# Reshaping a minibinder for a DUF1871 protein

The target is a DUF1871 domain-containing protein from Bacteroidota.

Target sequence: MNSIIEKINCILALWNPIGVPQEIAMDEYKDYGSELFKYIDNPDLLMNCLEDILINKLELEYDLTNEIHLQDLKDVRDNIIQVCKPK

Starting minibinder: DEEDRARRREIRELLLLLIEELFKSPNFDEARRIMSRNKRRYSTNDLGDRLQDILRIAENNENLSESELERQLRFVRRFYRIVAKLAEFIRQQQ

The predicted pose of the binder on its target:
Amino acid sequence: MNSIIEKINCILALWNPIGVPQEIAMDEYKDYGSELFKYIDNPDLLMNCLEDILINKLELEYDLTNEIHLQDLKDVRDNIIQVCKPK
Amino acid sequence: DEEDRARRREIRELLLLLIEELFKSPNFDEARRIMSRNKRRYSTNDLGDRLQDILRIAENNENLSESELERQLRFVRRFYRIVAKLAEFIRQQQ
């Protein structure tokens, strides 16, 4: 369970939407994995959670109508779902 | 009203203080450069330019709403924290 949350946080740090130095990225994004894990079984709710993080927590210029932004976020969602699949 | 104007003044003064502290930070230019190099499409452009715009607005525009001032304050606080983390990381490397 905690290992899965750490994997989610690593995905967020590699994604690095703010663009912080990689040396501090794990620390910057460490607080979001547990919330994302709550929605792992519902991809639409997981998407909403990722959008909330971008817009309200990080206050970035995510545009719901921008297909490049949308696809980038869908890729992150799919990576999170993939690391949470049981083996 | 007077309570609302006092609140806005407090936020403006805090913005000015934090931005001045950022410009004095020895790691400000390095953090700015790294983040500009690594940013994704969601990020604002040059963070230093944004901070100067916020400074100009805070000094000259008494009509900004409390919510807009709070939004700018959250942005400045996030950048301040990032600069502090980078400074600590650099110190640990030595």

All structures and binding effects described here come from computation, not experiment.

## The binder's central loop

The first design combined Tyr42Gly and Arg71Gln in the binder, and predicted binding was weaker. Tyr42 had lain among target residues including Trp15, Leu54, Leu60 and Tyr62 and hydrogen-bonded to Asp72, whereas Arg71, in helix 4, only grazed the target's Glu59. The variant could not be placed reliably, probably because glycine left the tyrosine's pocket empty. The starting design remained the running best.

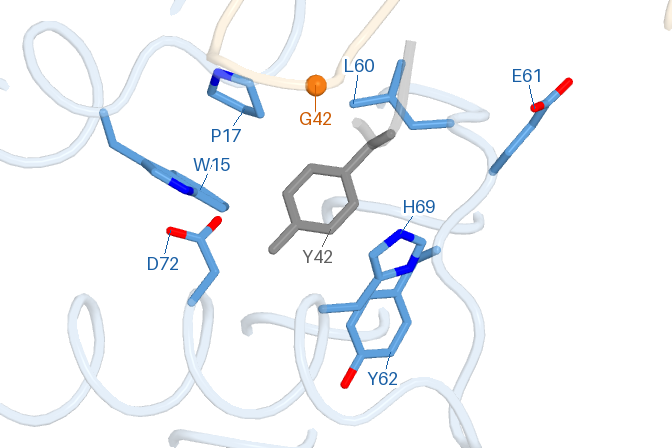
Tyr42Gly near target Trp15, Tyr62 and Asp72, with the old side chain gray, the new residue orange and target residues blue. These views use one predicted model apiece and draw its polar contacts as dashes; the text counts only contacts that most of the models share.

Arg40Tyr, in the same loop, left predicted affinity unchanged and was not kept. Arginine had hydrogen-bonded to the backbone of target Trp15. Tyrosine instead met the target's Leu54, Leu60, Tyr62 and Asp72, the partners of Tyr42, so it may have taken over an existing role.

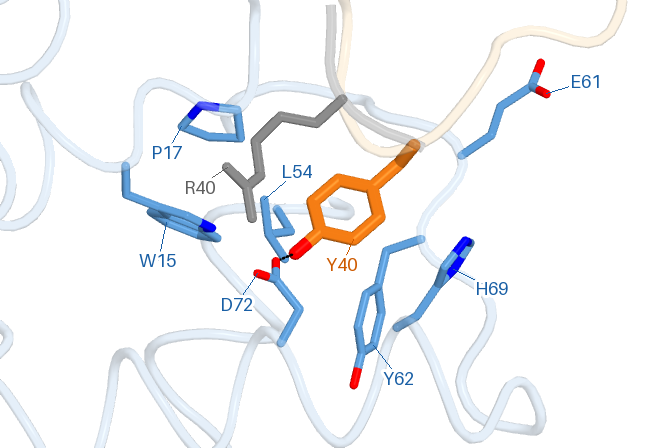
Arg40Tyr near target Trp15, Leu54, Tyr62 and Asp72.

## Contacts from helices 2 and 4

Arg74Lys was predicted to be harmless. Lysine still rested against target Glu59 but lost arginine's salt bridge, suggesting that this pairing contributed little. The running best stayed the same.

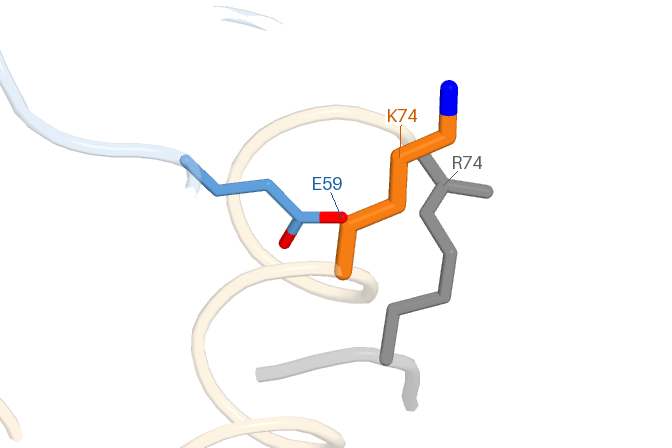
Arg74Lys beside target Glu59.

With Met35Phe and Phe89Trp together, predicted binding was no different. In helix 2, position 35 exchanged target Val20 for Ile18, one hydrophobic partner for another. In helix 4, tryptophan kept the contact with target Glu23 and also reached Ile24. Neither was retained.

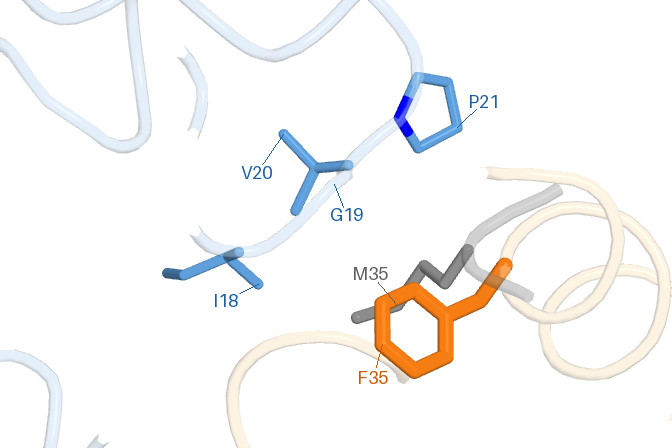
Met35Phe beside target Ile18, Gly19, Val20 and Pro21.

Pairing Arg78Lys with Ile82Leu likewise left predicted affinity where it was. Position 78 traded a hydrogen bond to the backbone of target Leu58 for one to Tyr32, while Leu82 kept target Val20 but lost Glu28. Other contacts came and went, perhaps balancing out, and the pair was dropped.

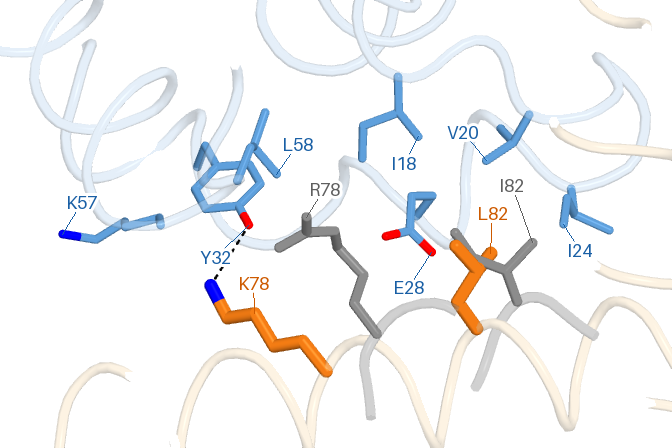
Arg78Lys and Ile82Leu near target Val20, Glu28, Tyr32 and Leu58.

Ile34Leu was not expected to alter affinity. Both side chains, alike in size and hydrophobicity, lay against the ring of target Pro21. The starting design remained the running best.

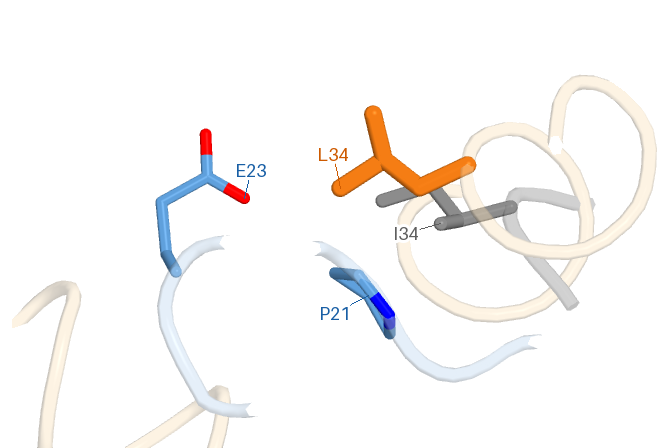
Ile34Leu near target Pro21 and Glu23.

## The outskirts and the charged edge

The next design carried Phe23Glu in helix 1 and Asp46Lys in the loop, and predicted binding was stronger. Neither position touched the target consistently, before or after. Elsewhere, binder Leu47 gained contact with target Ile18 and Val20, and Met35 with Pro21, while Tyr42 lost some contacts. Removing a negative charge near an acidic target might have helped, but the contacts give no clear explanation. This became the running best.

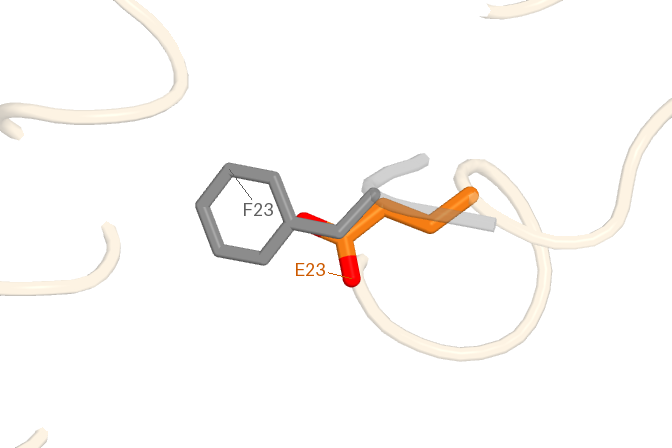
Phe23Glu, with no target residue close enough to be drawn.

Arg74Trp with Lys85Gln was predicted to be very harmful, and was discarded. Arg74 had formed a salt bridge with target Glu59, and Lys85 had paired with target Asp27 and Glu28. Both positive charges disappeared, and no dependable binding arrangement emerged. Since Arg74Lys had lost its bridge harmlessly, Lys85Gln was a plausible cause, though the bulk or neutrality of Trp74 could also have mattered.

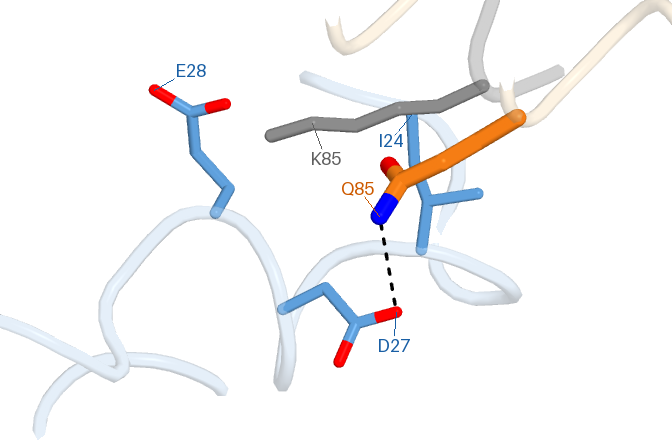
Lys85Gln beside target Ile24, Asp27 and Glu28.

Predicted affinity was far lower for a design combining Lys39Arg, Tyr42Phe, Arg71Lys and Arg74Glu, whose position on the target was uncertain. The replacements at 39 and 71 preserved charge at marginal contacts. Phe42, however, lacked the hydroxyl that could bond to target Asp72, and Glu74 put an acid where target Glu59 might repel it. Either could have been responsible, and none of the four was kept.

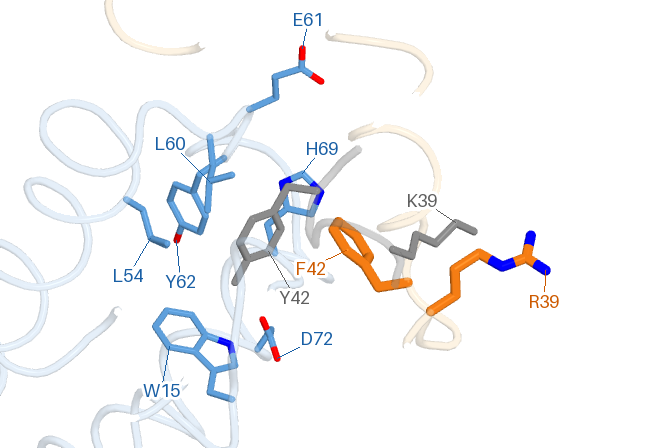
Tyr42Phe and Lys39Arg, with target residues including Trp15, Tyr62 and Asp72.

## Where the loop meets helix 3

Arg41Pro and Leu47Tyr together were expected to enhance affinity, and gave the new running best. Arg41 had contacted target Trp15 and Pro17 and formed a salt bridge with Asp72. In a shifted binding arrangement, Pro41 nestled against target Ile68, His69 and Asp72, its backbone hydrogen-bonding to His69. Tyr47, in helix 3, kept target Ile18 and exchanged Val20 for Leu60. Proline may have stiffened the loop while tyrosine spanned a hydrophobic patch, but their contributions were not separated.

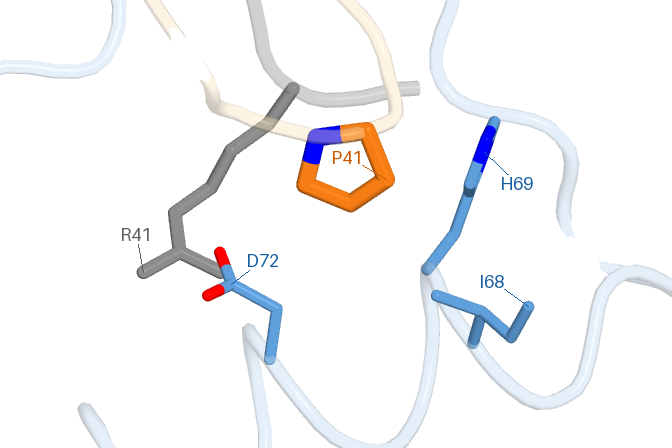
Arg41Pro against target Ile68, His69 and Asp72.

## Around the target's Pro21 and Ile24

Ile34Tyr with Thr44Ala gave weaker predicted binding. Tyrosine touched target Pro21 just as isoleucine had, and loop position 44 went from no lasting contact to brushing target Leu60. These contacts did not account for the decline, and the running best stood.

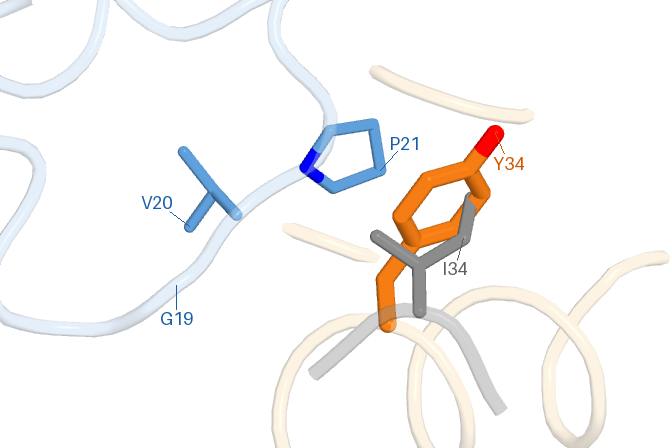
Ile34Tyr beside target Gly19, Val20 and Pro21.

When Ile34Tyr was paired with Phe89Trp, predicted affinity was again lower, and the design was set aside. Yet both rings extended their reach, Tyr34 to target Val20 and Trp89 to Ile24. Tyr34 was common to both of these designs, hinting that a large ring fitted poorly there, although it was never tried alone.

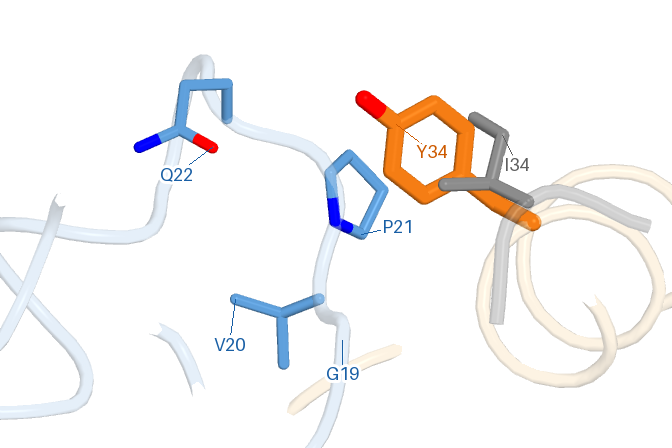
Ile34Tyr near target Gly19, Val20, Pro21 and Gln22.

Lys85Gly plus Phe89Trp was expected to reduce affinity. Glycine gave up the salt bridges to target Asp27 and Glu28 and scarcely reached Ile24, while position 89 stayed against target Glu23. Binder Arg81 picked up Glu28, apparently without compensating. Losing the lysine was the likelier cause, especially as glycine also tends to destabilize helices. Both replacements were dropped.

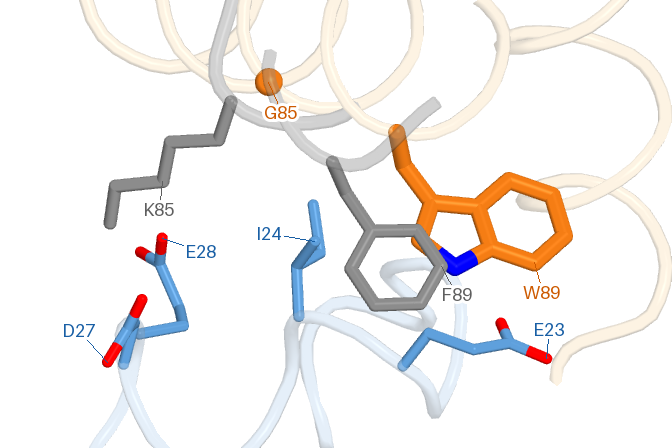
Lys85Gly and Phe89Trp along target Glu23, Ile24, Asp27 and Glu28.

A design with Arg12Lys, Glu13Ala, Lys24Arg and Leu86Tyr had higher predicted affinity and became the running best. The first three lay in helix 1, without sustained target contact. Tyr86, like leucine, rested on target Pro21. Aromatic rings often stack well on proline, but the unchanged contacts could not show which replacement helped.

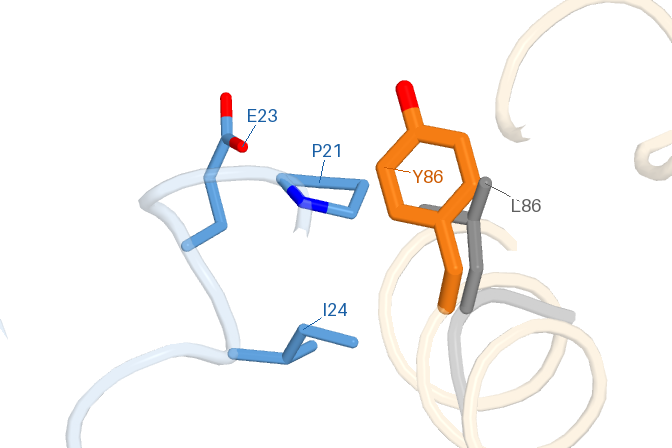
Leu86Tyr beside target Pro21, Glu23 and Ile24.

## Along the target's loop from Pro17 to Pro21

Predicted binding was weaker with Pro41Ile and Ile82Ala, so the running best was retained. Ile41 preserved proline's contacts, but alanine was too short to maintain Ile82's packing against target Val20 and Glu28. Binder Arg40 also lost its hold on target Trp15, and Asn38 switched backbone partners. A gap at position 82, a looser loop or both could explain the result.

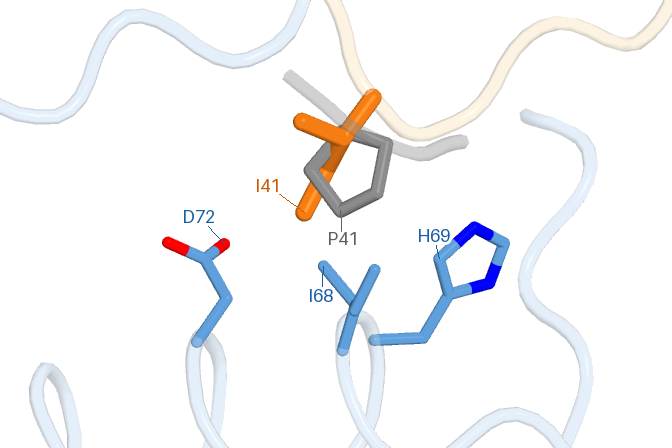
Pro41Ile against target Ile68, His69 and Asp72.

Ile34Ser, on its own, was predicted to be helpful. Serine kept the contact with target Pro21 and added a hydrogen bond to the backbone of Gly19. Neighboring binder Met35 also formed a backbone hydrogen bond with Gly19. A small polar side chain probably let helix 2 settle against the target's loop in a way that isoleucine, leucine and tyrosine did not. This replacement was kept.

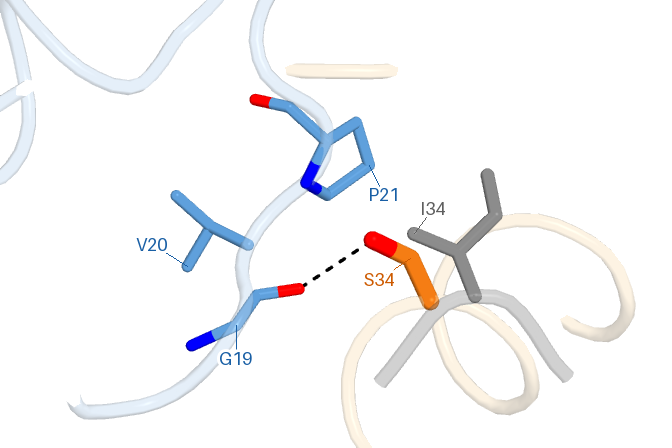
Ile34Ser beside target Gly19, Val20 and Pro21.

## What this target wants

The Ile34Ser design was the best overall, with far stronger predicted binding than the start and a confidently modelled interface. It also carried Arg12Lys, Glu13Ala, Phe23Glu, Lys24Arg, Arg41Pro, Asp46Lys, Leu47Tyr and Leu86Tyr.

Final minibinder: DEEDRARRREIKALLLLLIEELERSPNFDEARRSMSRNKRPYSTNKYGDRLQDILRIAENNENLSESELERQLRFVRRFYRIVAKYAEFIRQQQ

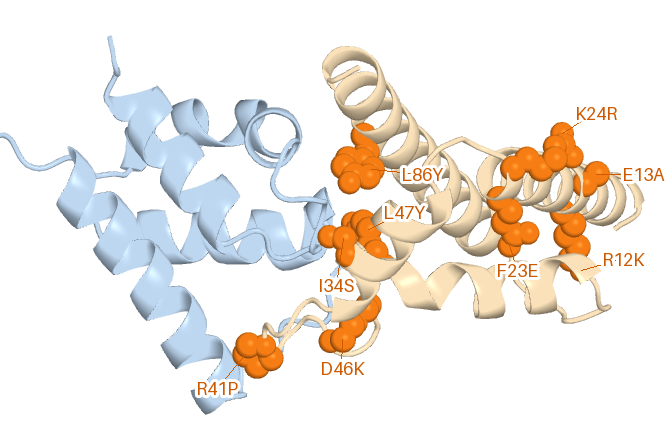
The final complex, with the target pale blue, the binder pale orange and side chains that differ from the start as orange spheres.

The predictions favor a binder loop anchored by Tyr42, its ring among target Trp15, Leu54 and Tyr62 and its hydroxyl available to Asp72. They support Pro41 against target Ile68 and His69 together with Tyr47 across Ile18 and Leu60. Along the target's loop from Pro17 to Pro21, they favor backbone hydrogen bonds, supplied by binder Ser34, Met35 and Asn38, with the clearest evidence for a small polar residue at 34.

In helix 4, the preferred pattern is a substantial hydrophobic side chain at 82 against target Val20, a positive Lys85 facing Asp27 and Glu28, and possibly an aromatic residue at 86 over Pro21. Tryptophan at 89 showed no predicted benefit in any combination.

The predictions argue against removing Tyr42's ring or hydroxyl, neutralizing position 85, shrinking 82 to alanine, putting a bulky ring at 34, or placing tryptophan or an acid at 74. Each of these warnings is an inference from designs with more than one replacement.